# Minibinder variants against Eubacterium pyruvativorans lysophospholipase L1

The target was lysophospholipase L1 from Eubacterium pyruvativorans.

Target sequence: MKNVLCYGDSNTWGYIPGKGGERYDWKTRWTGRLQDLLGDDCHVIEEGLNSRTTVFDDPVKGYKSGLAYLPPCLASHKPLDLVIVMLGTNDLHERFGMNAYNVGEAMKRLVEEILHSGCGADGKAPAVLLVSPVRILETVMDNFIGQEMGASCVEKSRGLSQQIKRIADLEGISFFDAESAVCADPADGVHMNSDAHAALAGALCPVVQKILRNVSK

Starting binder sequence: GKIKARPTVLVFDDNGTLINVIDLADIDIDDLENGDTIELTVEGKTITFTVVYVSGSSIVAYADVEIDGEDFLYVVIFHILDDDDDDDDD

In silico complex, binder last:
């Protein structure tokens, strides 16, 4: 049994684009679809949280720091063969003052926490896959999410893939760009619709399988 | 019935690191289902991909490729273009 932790934000939690807090069911979310595609030899563990950031706790929303929750999360689910991280979108709320380069540096901190955790098999590090999130569409400014995040999020999001890939290369870990397979839904400019969840799972499956084959070696 | 698509090929090394992204020319492809195969020429090599996912907006396929004794994973994503000549009669 291979254990795969999916650590993410609202696009992992399954926020339905434009629906003000409604959630896709498990079999629709990319994590549940990935579980189905991987089969019974794998166990997908979903840890999606609306508004989760990489490192900053959000003083407006509370309890959103990815870094603060990551150590107890890893310990609760160990042993883990693979940790998939898809974060960075919420770091672009203007109140955090982050640019895409800063998000990359924050991601490096999360990666190092995982690699030094001892939460893999036999006390080793889990494998890590960084998934850069889809960019934020201009349509975000047509709804309350744009008011919350501020207009700079759109342009800054275009830099996330490059900066997250830079960190994956630096740390010698796996990388997938979600935008290579899917886009945000224009309904709110941030969230993936049901087809996008399915396509992301489909694209990730062979990558995850290849990583897991190496863990078994 | 063919579907117009724009293929993007992602190349991963044996460690799962993305090492290359190759945009291919737009092509016409048949209506595909999971488990079907499709051949593409990628940088002068003919590679047979196995389809793992089909939606209204994209088709995902993969191939394990050995080059000079090293193993790579090729993942192709066909971004479906809005050009309907593949009816839904089956």

All structures and binding effects here are computed predictions that experiments would have to confirm.

## 1. N15T, Y53W and L73Y

In the starting binder, loop residue Asn15 made a backbone hydrogen bond with target Ser174. On the binder's strands, Tyr53 lay against target Ala198, Ala199 and Gly202, and Leu73 against Pro206, Val207 and Lys210.

The variant greatly underperformed the starting design in silico and was dropped. It could not be placed reliably on the target. The larger rings may have crowded their sites, but no single substitution could be blamed.

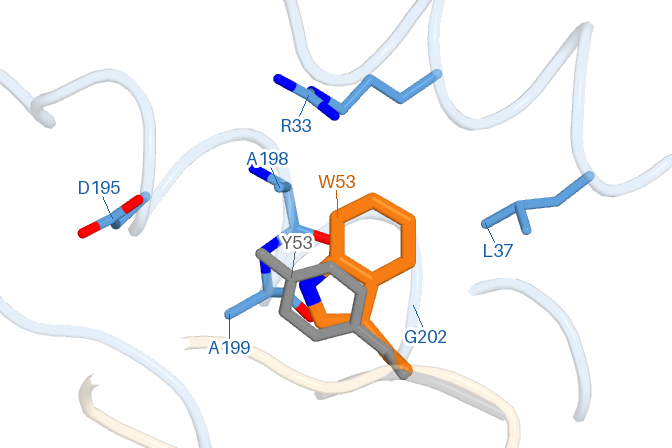
Y53W, overlaid on the earlier pose near target Ala198, Ala199 and Gly202, with the old side chain gray, the new one orange and target residues blue. Here and below, any dashes link polar atoms that lie close in one sampled model; the text follows the consensus of the predictions, so the two can differ.

## 2. Y53E, S58R and L73M

These substitutions replaced Tyr53 and Leu73, both still in their original contacts, and Ser58, a strand residue that only grazed target Ala181 and Ala199.

Together they were predicted to destabilize the complex severely, so the starting design remained the running best. No dependable binding mode emerged. Placing charges beside an alanine-rich surface was a plausible cause, since charged groups lose favorable hydration when buried.

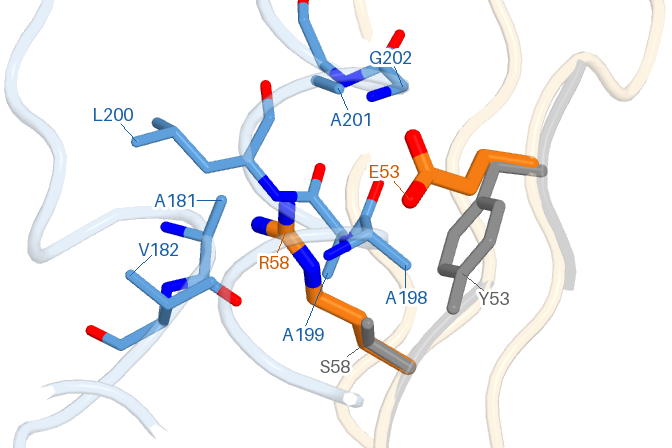
Y53E and S58R, overlaid on the earlier pose near target Ala181, Ala198, Ala199 and Gly202.

## 3. L73Q

This variant changed only Leu73, which rested on target Pro206, Val207 and Lys210.

It underperformed the running best by a wide margin in silico and was discarded. Its position on the target was uncertain. Glutamine is close to leucine in size but polar, suggesting that this patch needed a nonpolar partner. The earlier tyrosine and methionine, tested only in combinations, did not show whether another hydrophobic residue could serve.

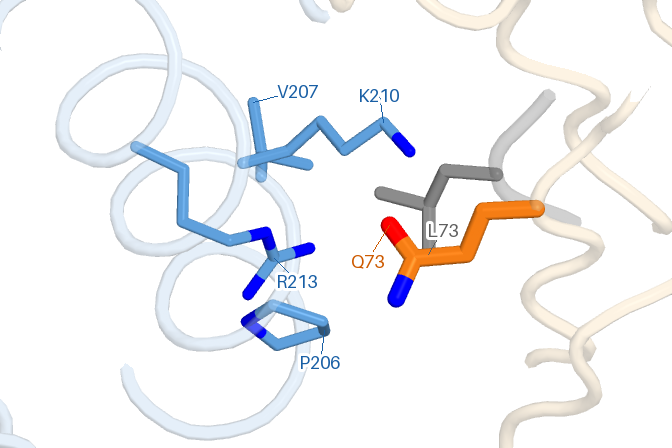
L73Q beside target Pro206, Val207, Lys210 and Arg213.

## 4. N15D, S58D and V75T

Binder Asn15 bonded through its backbone to target Ser174, Ser58 sat at the edge of Ala181 and Ala199, and the strand residue Val75 touched Pro206.

The prediction was a large destabilization of the complex, and none of the three was kept. The variant had no trustworthy pose. Aspartate at 58 and threonine at 75 both added polarity facing nonpolar residues, which may have contributed.

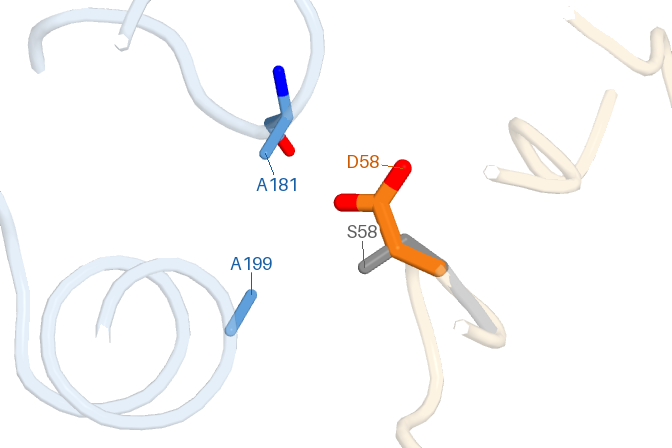
S58D, overlaid on the earlier pose near target Ala181 and Ala199.

## 5. T17V and H79Y

Binder Thr17, in a loop, brushed target Asp169, Ile173 and Ser174. His79, on a strand, hydrogen-bonded to the backbone of target Ser180.

The pair underperformed the running best in silico and was set aside. Its placement was unreliable. Tyrosine may have been too long to reproduce the histidine's bond, though its effect was not tested separately.

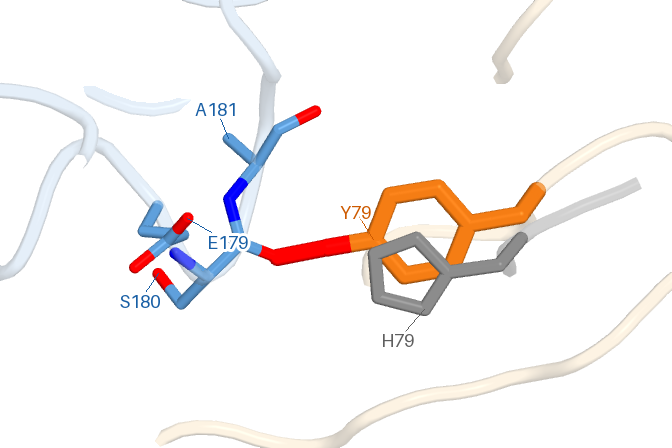
H79Y beside target Glu179, Ser180 and Ala181.

## 6. S58V

Binder Ser58, in marginal contact with target Ala181 and Ala199, became valine.

This substitution was predicted to stabilize the complex greatly, and the variant became the running best. Val58 settled against Ala199, while binder Asp14 lost a salt bridge to target Lys217. Valine probably helped by covering the alanine's methyl group, and its branched side chain also suits a strand.

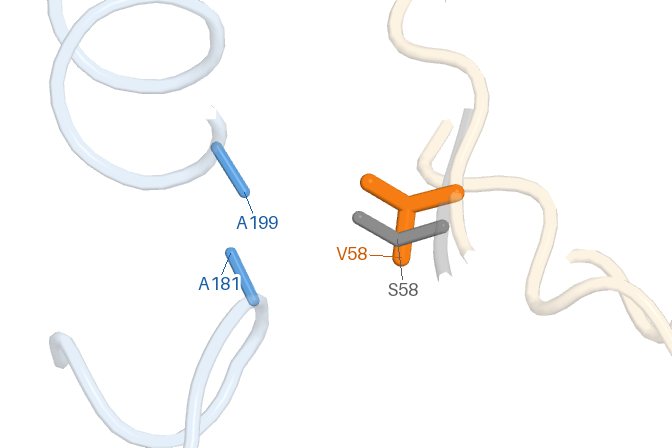
S58V beside target Ala181 and Ala199.

## 7. L18Q and S57K

Both positions lay in binder loops. Leu18 touched target Lys165 and Phe175 and made a backbone hydrogen bond with Lys165, whereas Ser57 had no consistent partner.

The variant far outperformed the running best in silico, and both substitutions were carried forward. Gln18 still touched Phe175, now paired with its backbone, and hydrogen-bonded to Ser180 and the backbone of Asp177. Lys57 lay against target Asp195.

Elsewhere, binder Thr17 bonded to the backbone of target Ile173 and Val21 reached Ser180, while binder Ile77 and His79 lost their hold on Ser180. Glutamine's amide may have anchored the loop along the target's strand, and lysine may have benefited from the nearby negative charge. Their shares could not be separated.

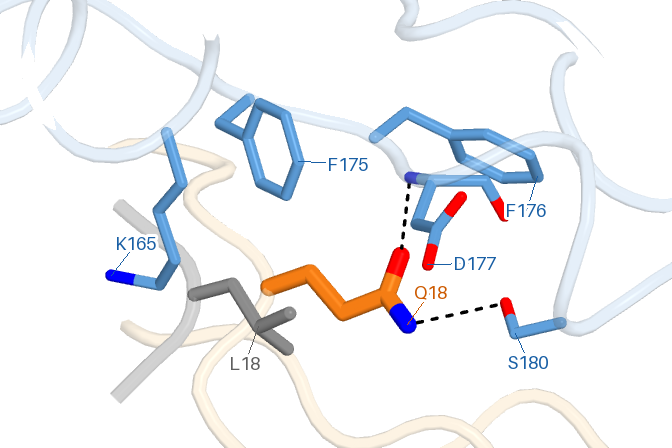
L18Q beside target Lys165, Phe175, Asp177 and Ser180.

## 8. L10A

Leu10, on the binder's first strand, rested against target Phe176 and Ser180.

Shortening it to alanine was predicted to destabilize the complex, so leucine stayed. Ala10 only skimmed Ser180 and no longer reached Phe176. The lost hydrophobic contact with that ring was the likely cost.

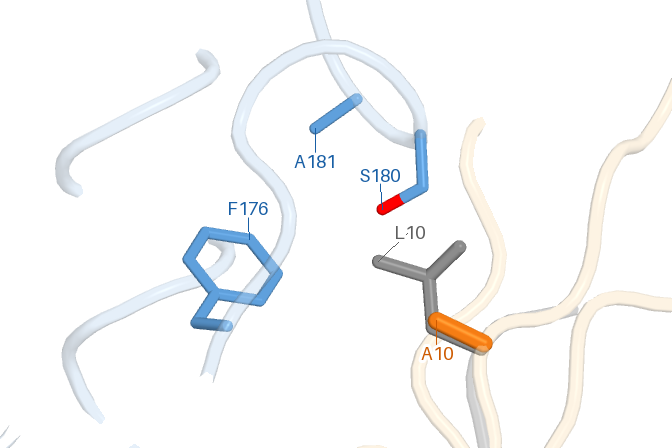
L10A beside target Phe176, Ser180 and Ala181.

## 9. Q18W, Y53F and V58Q

In the running best, Gln18 hydrogen-bonded to target Phe175, Asp177 and Ser180, Tyr53 touched Ala198, and Val58 touched Ala199.

In silico, this combination underperformed, and it was not retained. Trp18 spread across target Lys165, Phe175, Phe176 and Asp177 without the glutamine's hydrogen bonds. Phe53 covered Ala198, Ala199 and Gly202, while Gln58 touched Ala199 and bonded to the backbone of Ala181. Binder Thr17, Val21 and Lys57 lost contacts. The added packing may not have repaid the bonds lost at 18, although any of the three substitutions could have contributed.

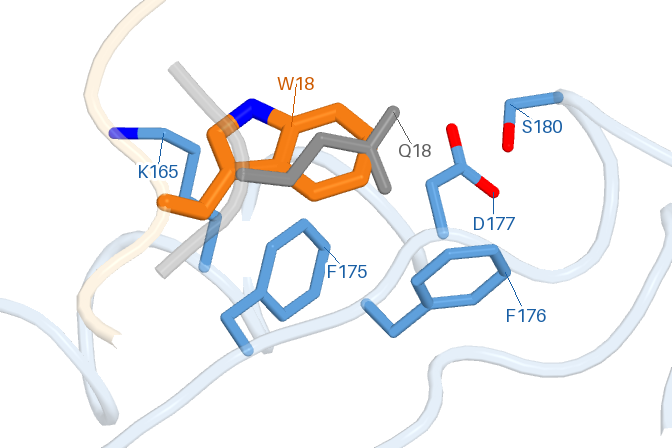
Q18W beside target Lys165, Phe175, Phe176, Asp177 and Ser180.

## 10. V58L

Binder Val58, lying against target Ala199, was lengthened to leucine.

Predicted stability was essentially unchanged, and valine was kept. Leu58 contacted target Asp195 instead, and binder Lys57 lost that contact. Binder Tyr53 bonded to Asp195 and took over the contact with Ala199. These exchanges may have cancelled out, leaving either aliphatic residue acceptable at 58.

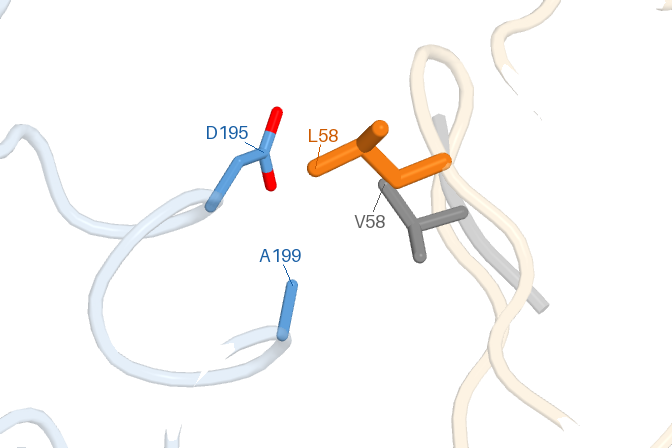
V58L beside target Asp195 and Ala199.

## 11. N15L and I77F

Binder Asn15 held its backbone hydrogen bond with target Ser174, and Ile77, on a strand, touched Ala181.

The variant performed on a par with the running best in silico and was not adopted. Leu15 kept the bond, which needed no particular side chain. Phe77 extended over Ala181, Ala199 and Ala203, but binder Val58 lost Ala199 and Val60 lost Gly202. The ring seemed to redistribute packing more than add to it.

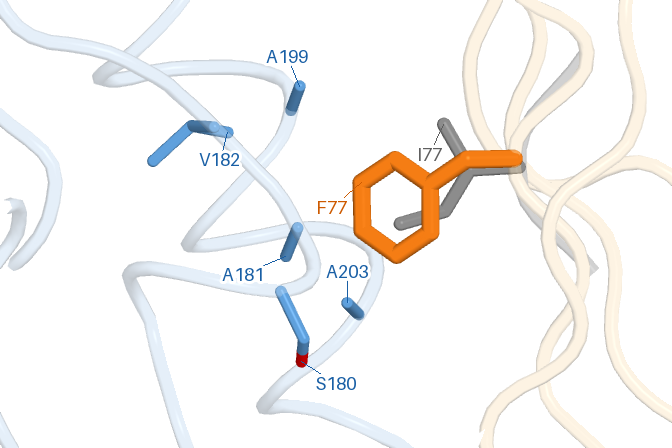
I77F beside target Ala181, Ala199 and Ala203.

## 12. L10E and D71E

Binder Leu10 lay on target Phe176 and Ser180, while the strand residue Asp71 made only glancing contact with Lys210.

These substitutions were predicted to destabilize the complex sharply, and both were rejected. Glu10 hydrogen-bonded to Ser180 but left Phe176, and binder Val21 lost Ser180. Glu71 remained peripheral. Position 10 was the likelier cause, since alanine there had also forfeited the contact with Phe176.

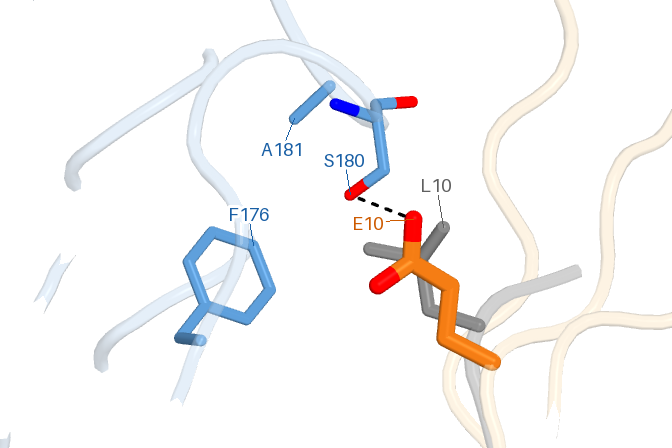
L10E beside target Phe176, Ser180 and Ala181.

## 13. G16L, T17V and I22V

In the binder's loop, Gly16 lay loosely near target residues including Phe175, Val207 and Ile211, and Thr17 bonded to the backbone of Ile173. Ile22, on the following strand, had no lasting target contact.

The variant outperformed the running best in silico and replaced it, bringing all three substitutions forward. Leu16 paired with the backbone of Phe175 and nestled against Val207, Lys210 and Ile211. Val17 lost the threonine's bond, and Val22 stayed off the interface.

Binder Ser55 gained a hydrogen bond to target Arg33. Binder Asp64 formed a salt bridge with Lys210, while Asp14 lost its links to Lys210 and Asn214. The new backbone pairing or leucine's nonpolar contacts may have helped, but neither was isolated.

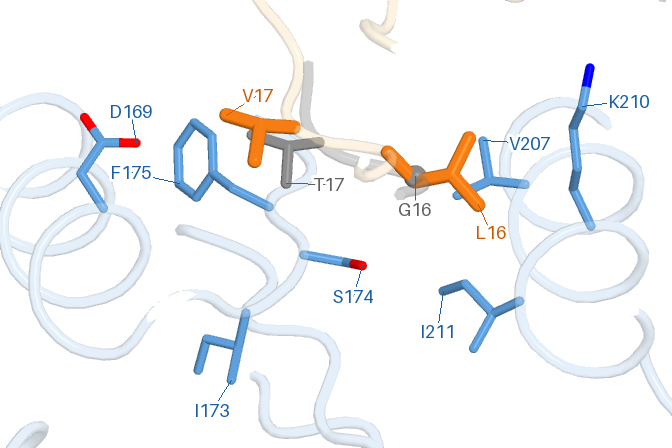
G16L and T17V near target Ile173, Phe175, Val207, Lys210 and Ile211.

## 14. L16G and S55E

This variant restored glycine in place of Leu16, which touched target Val207, Lys210 and Ile211. It also replaced Ser55, a strand residue bonded to target Arg33.

The changes were predicted neither to stabilize nor to destabilize the complex appreciably, and the running best stood. Gly16 retained the backbone pairing with Phe175, and Glu55 lay against Ala198. Binder Asp14 recovered its bonds to Lys210 and Asn214, while Asp64 lost its salt bridge. Leucine at 16 therefore appeared dispensable, although Asp14 or Glu55 may have compensated for it.

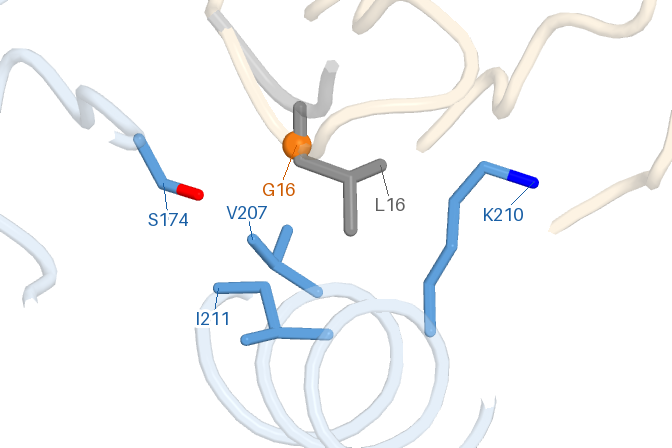
L16G near target Ser174, Val207, Lys210 and Ile211.

## 15. L10Y and V21A

Binder Leu10 contacted target Phe176 and Ser180, and Val21, on the second strand, also touched Ser180.

The variant underperformed badly in silico and was discarded. Tyr10 bonded to the backbone of Ser180 and touched Ala181 but missed Phe176, while Ala21 fell out of contact. Further away, binder Ser55, Val58 and Leu73 lost contacts with Arg33, Asp195 and Pro206, respectively. Losing the packing between position 10 and Phe176 was again a plausible cause, though V21A may have shared the cost.

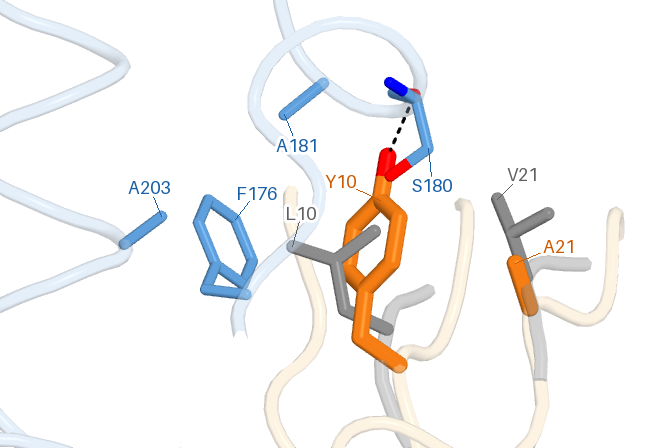
L10Y and V21A near target Phe176, Ser180 and Ala181.

## The overall best design

Variant 13 was the best overall, carrying G16L, T17V, L18Q, I22V, S57K and S58V. It far outperformed the starting design in silico, and its interface was predicted with confidence.

Final binder sequence: GKIKARPTVLVFDDNLVQINVVDLADIDIDDLENGDTIELTVEGKTITFTVVYVSGKVIVAYADVEIDGEDFLYVVIFHILDDDDDDDDD

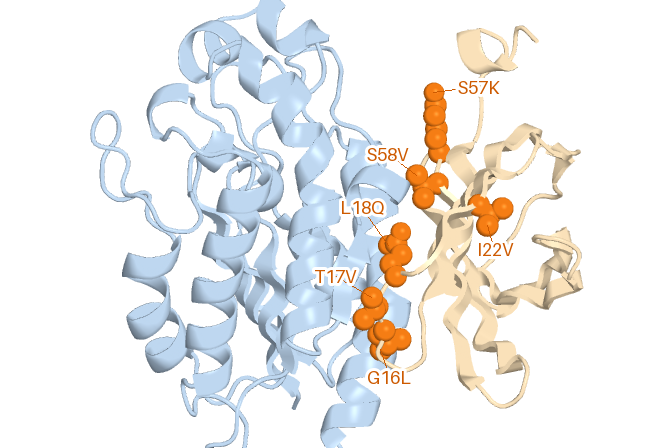
The whole final complex, with the target pale blue, the binder pale orange and side chains that differ from the start as orange spheres.

## What the predictions favor

The predictions favored a largely nonpolar binder sheet against the target's helical surface. The best-supported choices were valine or leucine at binder position 58, near target Ala199 and Asp195, leucine at 73 against Pro206, Val207 and Lys210, and leucine at 10 against Phe176. Binder Phe12, Tyr53, Val60, Tyr62, Val75 and Ile77 completed this face, though none was tested alone.

Along the target strand around Phe175, the predictions favored a loop offering backbone hydrogen bonds, with binder Gln18 reaching Asp177 and Ser180. That glutamine arrived together with Lys57, beside target Asp195, so the two shared the credit. Side chains at 15 and 16 appeared more negotiable.

The predictions argued against shortening Leu10 or making Leu73 polar. Combinations that put a charge at 10, 53 or 58, or tyrosine at 10, 73 or 79, also fared poorly. Extra bulk or a new hydrogen bond brought no predicted gain in several variants that gave up existing contacts to make it.